# A helical minibinder on a thioredoxin surface

The starting design was a 94-residue helical minibinder that rested its first and fourth helices against a thioredoxin family protein from Parabasalia.

Target sequence: MEHPVNLSLFNGTFDELSNVVGGANGLVVTVFGAHWCPPCKRYAEALPSIAIEYPKVTFLQINADESVELVQHYGIFSIPHTKFLKAGQGNQIQELAAITGFDLSQIKTKIQQYGN

Starting design: MEKREELKEALEKLEELIERYEESGDEDFVKSLEEIKEALEDLVEDYGNETAEEIYDKFLYAYENPKDEEDEEYVMQLASNVMFQLKLLLKEEQ

Predicted complex (target, then binder):
């Protein structure tokens, strides 16, 4: 299976995330997870198909074990955690929604709501 | 020798237990979950904070009151998040 062009791993800082979101032409979905976390693994397995289904959306996978600054900045206390983001004024990030846990139906509902 | 190194090693072992639980057959499932529960109990007792303890209490209740497959998935979500909280504590002390 080919890796979708709109799905990538993100290892940067909050400032770098702001640049990615600021450069995107629409919804950016960030997914915090870890390889040892069972629901995170199921989410990671589903993400490529989701990205193919929503090619205008940017998907960023974030390793919660490694991205300490982002985890602390957002106060992530449970994984998997999904944030729905878009560009705000002045290179700021506007958070539209967040989901705790892996719920594919809810995730797709939020993508449909904010992806247009 | 340091408490931080002990926590790090115990978390690595817990990762292995969780991975084996996922690979378990039906008959080893109960034993695998019990091992995870015992490891979490020890870690929360020795290293936990208020947040980890709250999540562990929910885990223990769900562990002791299983009803269906949804409860199994919920139990493992809680276990994973006790572990995540402990990993956050380890990173903060660095």
């Amino acid at each position: 299976m080919e890796h979708p062009v709109n799905l990538s791993l993100f290892n940067g800082t909050f400032d770098e995330l702001s640049n990615v979101v600021g450069g995107a032409n629409g919804l950016v979905v960030t997914v915090f997870g870890a390889h040892w976390c069972p629901p995170c693994k199921r989410y990671a397995e589903a993400l490529p198909s989701i990205a193919i289904e929503y090619p205008k959306v940017t998907f960023l996978q974030i390793n919660a074990d490694e991205s300490v600054e982002l985890v602390q900045h957002y106060g992530i206390f449970s994984i998997p955690h999904t944030k729905f983001l878009k560009a705000g004024q002045g290179n700021q990030i506007q958070e539209l929604a967040a989901i705790t846990g892996f719920d594919l139906s809810q995730i797709k509902t939020k993508i449909q709501q904010y992806g247009n | 020798m340091e408490k931080r190194e002990e926590l790090k090693e115990a978390l690595e072992k817990l990762e292995e237990l969780i991975e084996r639980y996922e690979e378990s057959g039906d008959e080893d499932f109960v034993k695998s979950l019990e091992e995870i529960k015992e490891a979490l109990e020890d870690l929360v007792e020795d290293y936990g904070n208020e947040t980890a303890e709250e999540i562990y209490d929910k885990f223990l209740y769900a562990y002791e009151n299983p009803k269906d497959e949804e409860d199994e998935e919920y139990v493992m979500q809680l276990a994973s998040n006790v572990m995540f909280q402990l990993k956050l504590l380890l990173k903060e002390e660095q």

On helix 1, Glu15 touched the target's Trp36, while Ile18 and Glu22 lay against its Pro38. On helix 4, Phe84 sat among the target's Trp36, Ala64 and the loop from Ile76 to Ile79, whose backbone formed hydrogen bonds with the binder's Asn81 and Gln85. The binder's Glu22, Glu73 and Lys87 made salt bridges to the target's Lys41, Arg42 and Asp65, respectively.

All structures and outcomes here were predicted by computer, and none was tested experimentally. Each round mutated the working design, the best binder up to that point.

## Around the target's Trp36

In round 1, mutating isoleucine 18 to leucine and serine 80 to isoleucine was a predicted gain for binding. Leu18 contacted the target's Trp36 instead of Pro38. Ser80 had only grazed the target's stretch from Trp36 to Pro39, whereas Ile80 packed along it. Covering this nonpolar patch plausibly helped, though neither mutation was tested alone. Both were kept.

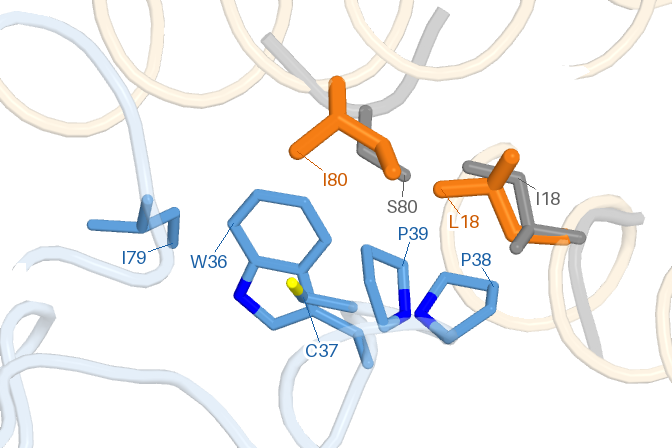
Serine 80 to isoleucine and isoleucine 18 to leucine, with old side chains gray, new ones orange, and the target's Trp36 to Pro39 and Ile79 blue. Here and below, any dashes link polar atoms that lie close in one sampled model; the text follows the consensus of the predictions, so the two can differ.

Round 2 changed leucine 18 to arginine and phenylalanine 84 to tyrosine, which was very harmful to predicted binding, and both were discarded. Leu18 had touched the target's Trp36, and Phe84 had filled the hydrophobic site beside it. The mutant could not be placed reliably on the target, so any cost of burying a charge or hydroxyl remained conjecture.

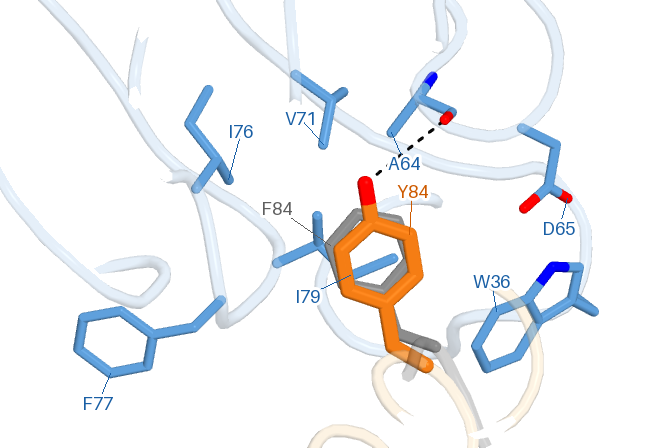
Phenylalanine 84 to tyrosine, with the target's Trp36, Val71, Ile76 and Phe77.

## The target's Ile76 to Ile79 loop and the binder's framework

In round 3, glutamine 77 to isoleucine and asparagine 81 to phenylalanine produced looser predicted binding than the working design. Gln77 had hydrogen-bonded to the target's Ile79 backbone, and Asn81 to its Ser78. Ile77 reached the target's Gly101 and bonded to Ser78 through backbone, while Phe81 leaned on the target's Phe77. Neither new side chain could hydrogen-bond, which may have suited this loop poorly. Neither was retained.

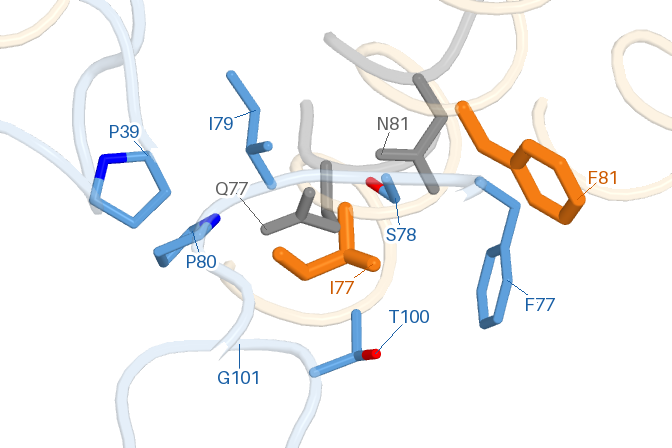
Glutamine 77 to isoleucine and asparagine 81 to phenylalanine, near the target's Phe77, Ser78, Ile79 and Gly101.

With round 4's asparagine 81 to aspartate and glutamate 92 to leucine, binding was expected to improve. Asp81 preserved the hydrogen bond to the target's Ser78 and added one, seen only intermittently afterward, to its Ile79 backbone. Glu92 had scarcely reached the target's Gln72, but Leu92 packed against both Gln72 and Val68. Either the polar fit or the added nonpolar cover could have contributed, and both mutations stayed.

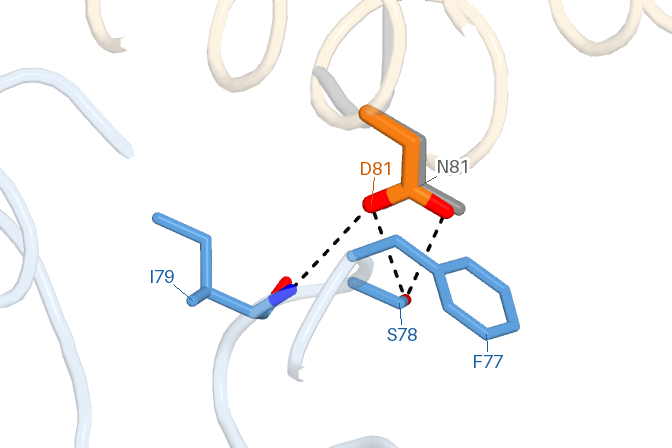
Asparagine 81 to aspartate, beside the target's Phe77, Ser78 and Ile79.

Once round 5 introduced leucine 43 to alanine, glutamate 70 to glycine and tyrosine 74 to lysine, the design became a tighter binder in the model. These positions, in helix 2, a loop and helix 4, had no persistent target contact before or after, so contacts did not explain the gain. All three were carried forward.

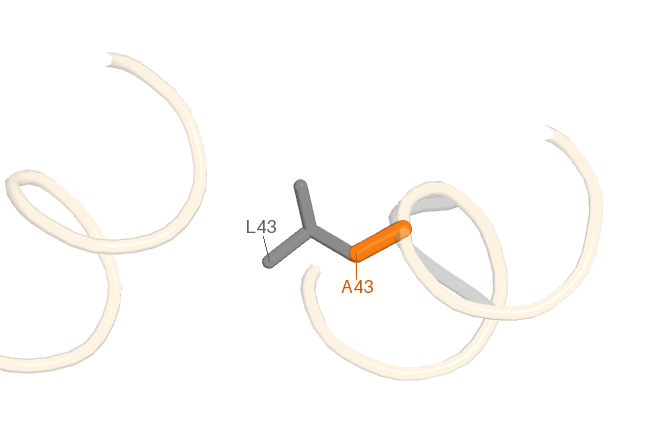
Leucine 43 to alanine, with no target residue near enough to draw.

In round 6, leucine 18 to isoleucine, aspartate 81 to leucine and leucine 88 to lysine amounted to a large predicted loss, and were dropped. Ile18 kept contact with the target's Trp36 and added Pro38. Leu81 still touched the target's Ser78 but could not hydrogen-bond to it, and the binder's Gln77 lost its bond to the same loop. Lys88 replaced a hydrocarbon against the target's Val71 with a charged side chain. As in round 3, stripping polar partners from the loop was one possible cause.

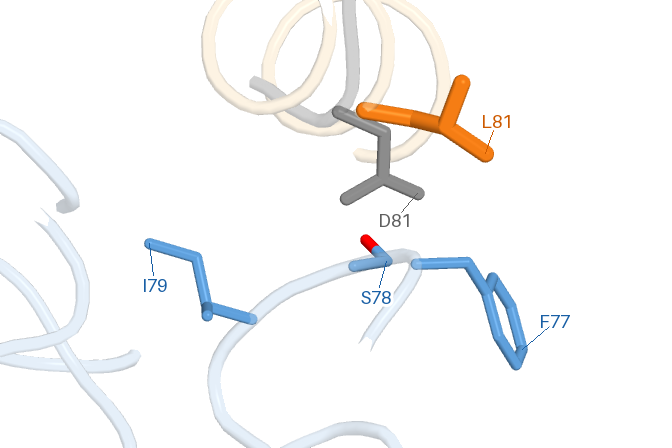
Aspartate 81 to leucine, beside the target's Phe77, Ser78 and Ile79.

## Helices 1 and 4 on either side of the target's Trp36

Round 7 changed threonine 51 to glutamate and methionine 83 to leucine, which was beneficial for predicted binding. Position 51, on helix 3, made no lasting target contact in either form. Leu83 packed on the target's Trp36 as Met83 had, perhaps with less flexibility to lose. The binder's Glu19 also gained backbone hydrogen bonds with the target's Trp36 and Lys41, although the cause of the improvement was not isolated. Both mutations joined the working design.

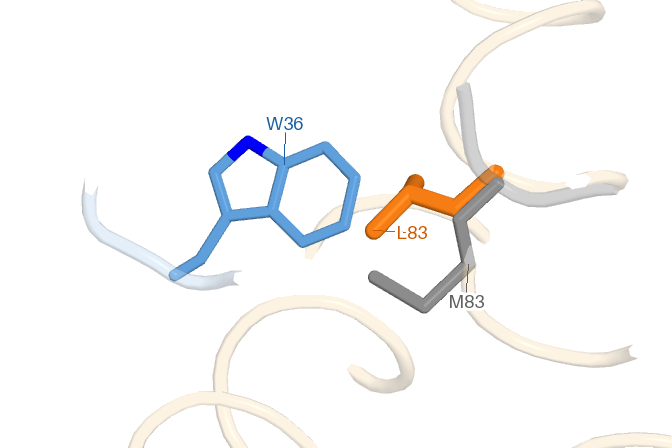
Methionine 83 to leucine, against the target's Trp36.

In round 8, leucine 18 to histidine and leucine 92 to tryptophan produced far looser modelled binding than the working design, and were rejected. Leu18 had by then covered the target's Trp36 and Pro38, but His18 held only Pro38, and the binder's Glu15 and Glu19 also left Trp36. Trp92 kept leucine's target partners, Val68 and Gln72. The contacts suggested a poorly seated helix 1, without clearing the bulky tryptophan of blame.

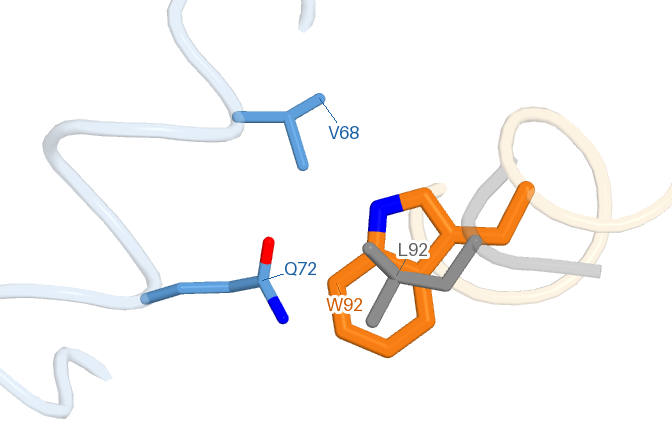
Leucine 92 to tryptophan, beside the target's Val68 and Gln72.

Round 9's glutamate 19 to asparagine, glutamine 85 to arginine and lysine 91 to histidine left predicted binding essentially untouched. Asn19 kept glutamate's contacts and added a hydrogen bond to the target's Lys41. Arg85 and His91 still packed on the target's Phe77 and Val68, but lost the bonds to its Phe77 and Asp65 backbones. Those bonds appeared dispensable or were offset, and the working design stood.

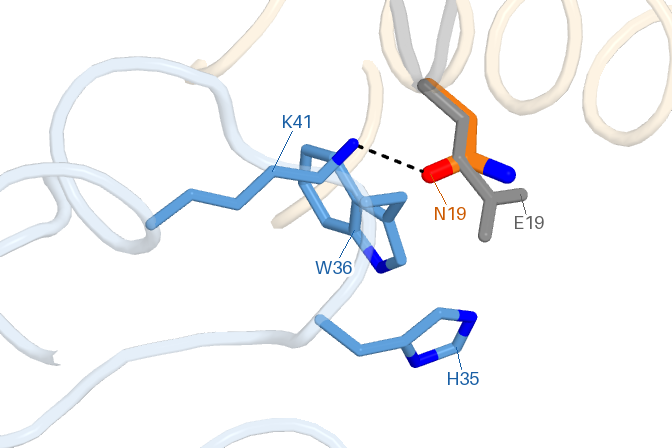
Glutamate 19 to asparagine, near the target's His35, Trp36 and Lys41.

Once round 10 introduced phenylalanine 84 to tyrosine, glutamine 85 to valine and lysine 87 to tyrosine, the design became a much weaker predicted binder. Tyr84 gained a hydrogen bond to the target's Ile76 backbone but lost its Val71. Val85 kept its packing on the target's Phe77 without the hydrogen bond, and Tyr87 traded the salt bridge with the target's Asp65 for packing there and on Trp36. The extra hydroxyl at position 84 may have disturbed a snug fit. None was kept.

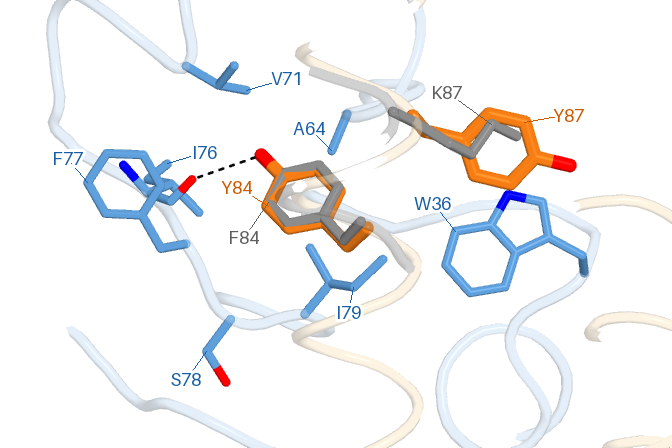
Phenylalanine 84 to tyrosine and lysine 87 to tyrosine, with the target's Trp36, Ala64, Val71 and Ile76.

In round 11, glutamate 22 to valine, isoleucine 80 to valine and leucine 88 to phenylalanine were binding-neutral in the prediction, and were not adopted. Val22 exchanged a salt bridge with the target's Arg42 for packing on its Trp36, Pro38 and Lys41. The shorter Val80 lost the target's Pro38 and Pro39, while Phe88 added its Gln72 to Val68 and Val71. Gains and losses may have balanced.

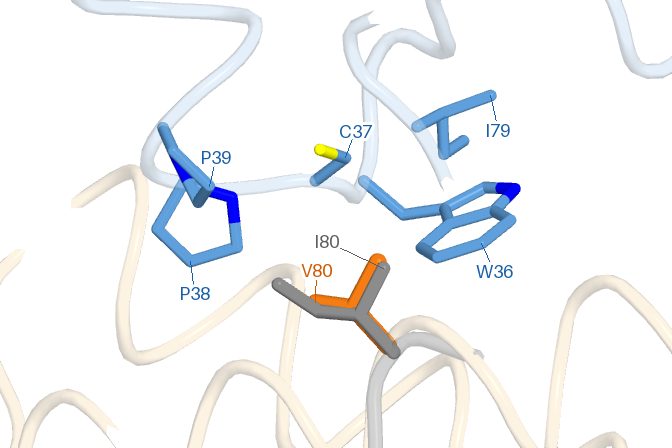
Isoleucine 80 to valine, beside the target's Trp36 to Pro39 and Ile79.

## The rim and the central hydrophobic patch

Round 12 changed glutamate 19 to serine and serine 24 to glycine, which was inconsequential for computed binding, so neither stayed. Ser19 still touched the target's Trp36 but lost the backbone bond to it, and position 24 remained off the interface. The binder's Glu22 also lost its salt bridge to the target's Arg42, suggesting that this pairing mattered little.

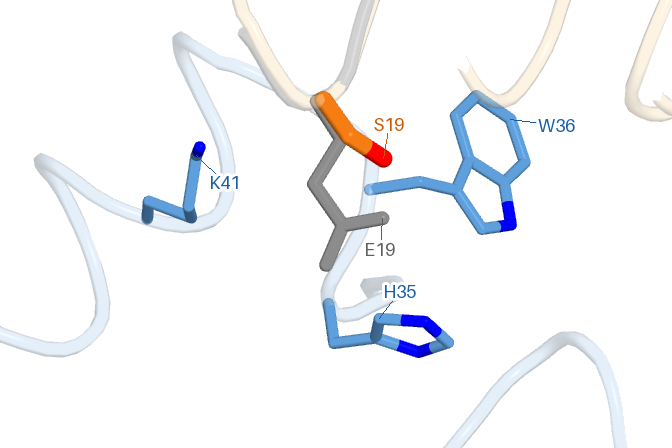
Glutamate 19 to serine, near the target's His35, Trp36 and Lys41.

In round 13, glutamate 15 to glutamine, leucine 40 to isoleucine and tyrosine 56 to phenylalanine produced predicted binding equivalent to that of the working design, which was retained. Gln15 lay on the target's Trp36 as Glu15 had, so the charge seemed unnecessary. The conservative swaps in helices 2 and 3 involved no sustained target contact.

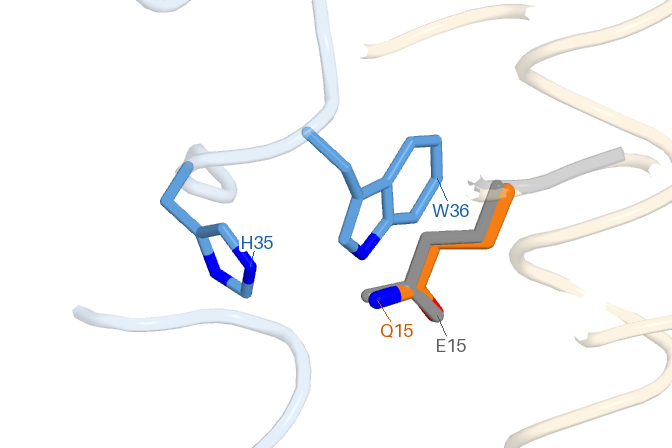
Glutamate 15 to glutamine, near the target's His35 and Trp36.

With round 14's glutamate 15 to leucine, phenylalanine 84 to tyrosine and lysine 87 to histidine, binding was expected to be severely compromised, and all were discarded. Leu15 maintained contact with the target's Trp36, but His87 gave up the salt bridge and hardly reached its Asp65. Tyr84 again bonded to the target's Ile76 backbone and lost its Val71. Every Tyr84 variant fared much worse, which implicated the hydroxyl, although other mutations always accompanied it.

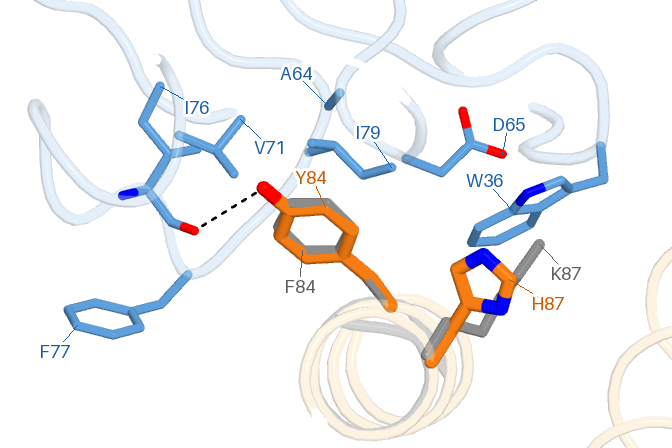
Phenylalanine 84 to tyrosine and lysine 87 to histidine, with the target's Trp36, Asp65, Val71 and Ile76.

Once round 15 introduced glutamate 19 to isoleucine and lysine 91 to aspartate, the design was predicted to bind neither more tightly nor more weakly. Ile19 packed on the target's Trp36 without the former backbone bonds, and Asp91 only brushed the target's Asp65 and Val68, which lysine had engaged. Both positions again looked permissive, and neither mutation was kept.

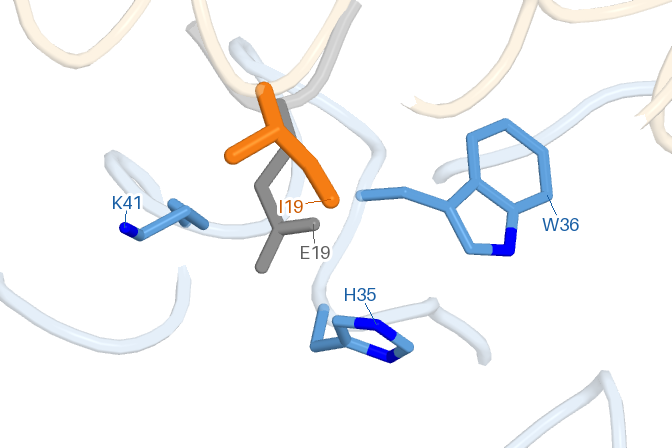
Glutamate 19 to isoleucine, near the target's His35, Trp36 and Lys41.

In round 16, glutamate 73 to methionine and isoleucine 80 to alanine were predicted to be binding-neutral, and were not retained. Met73 lost the salt bridge to the target's Arg42. Ala80 kept the target's Trp36 but no longer reached its Cys37, Pro38, Pro39 or Ile79. Contacts did not explain this tolerance, which cautioned against crediting round 1 to isoleucine's bulk.

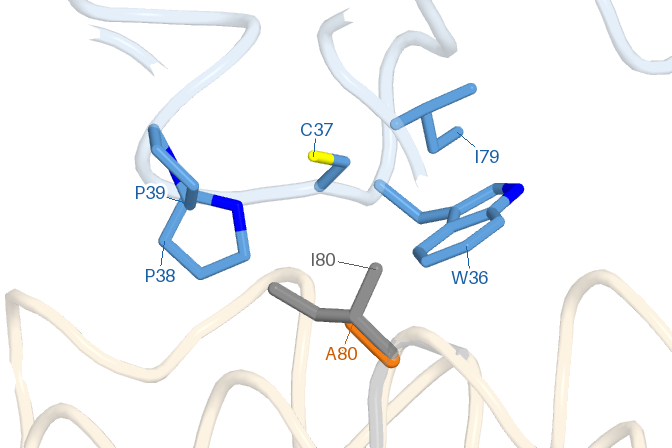
Isoleucine 80 to alanine, beside the target's Trp36 to Pro39 and Ile79.

## What the target's surface favored

The best design overall emerged from round 7 and combined the mutations of rounds 1, 4, 5 and 7. It was predicted to bind far better than the start, with a confidently modelled interface.

Final design: MEKREELKEALEKLEELLERYEESGDEDFVKSLEEIKEALEDAVEDYGNEEAEEIYDKFLYAYENPKDEGDEEKVMQLAIDVLFQLKLLLKLEQ

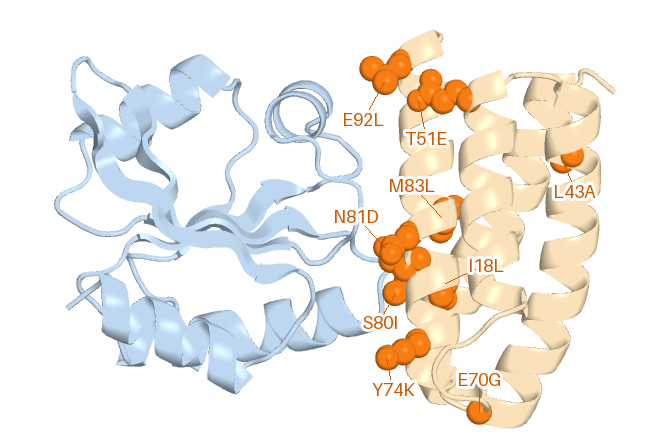
The final complex, with the target pale blue, the binder pale orange and side chains that differ from the start as orange spheres.

The predictions favored a hydrophobic center on the binder: Phe84 between the target's Trp36, Val71 and Ile76 to Ile79 loop, with Leu18, Leu83 and a nonpolar residue of flexible size at position 80 around that tryptophan. The binder's Leu88 and Leu92 extended this cover over the target's Val68, Val71 and Gln72. Polar partners were favored alongside, with the binder's Gln77 and Asp81 facing the target's Ser78 and Ile79, and its Lys87 facing Asp65. Binder positions 19, 22, 73 and 91 tolerated substitution.

Because mutations came in groups, the warnings were inferences. The predictions argued against arginine or histidine at binder position 18, large hydrophobic residues at 81, loss of lysine at 87 and, most consistently, tyrosine at 84.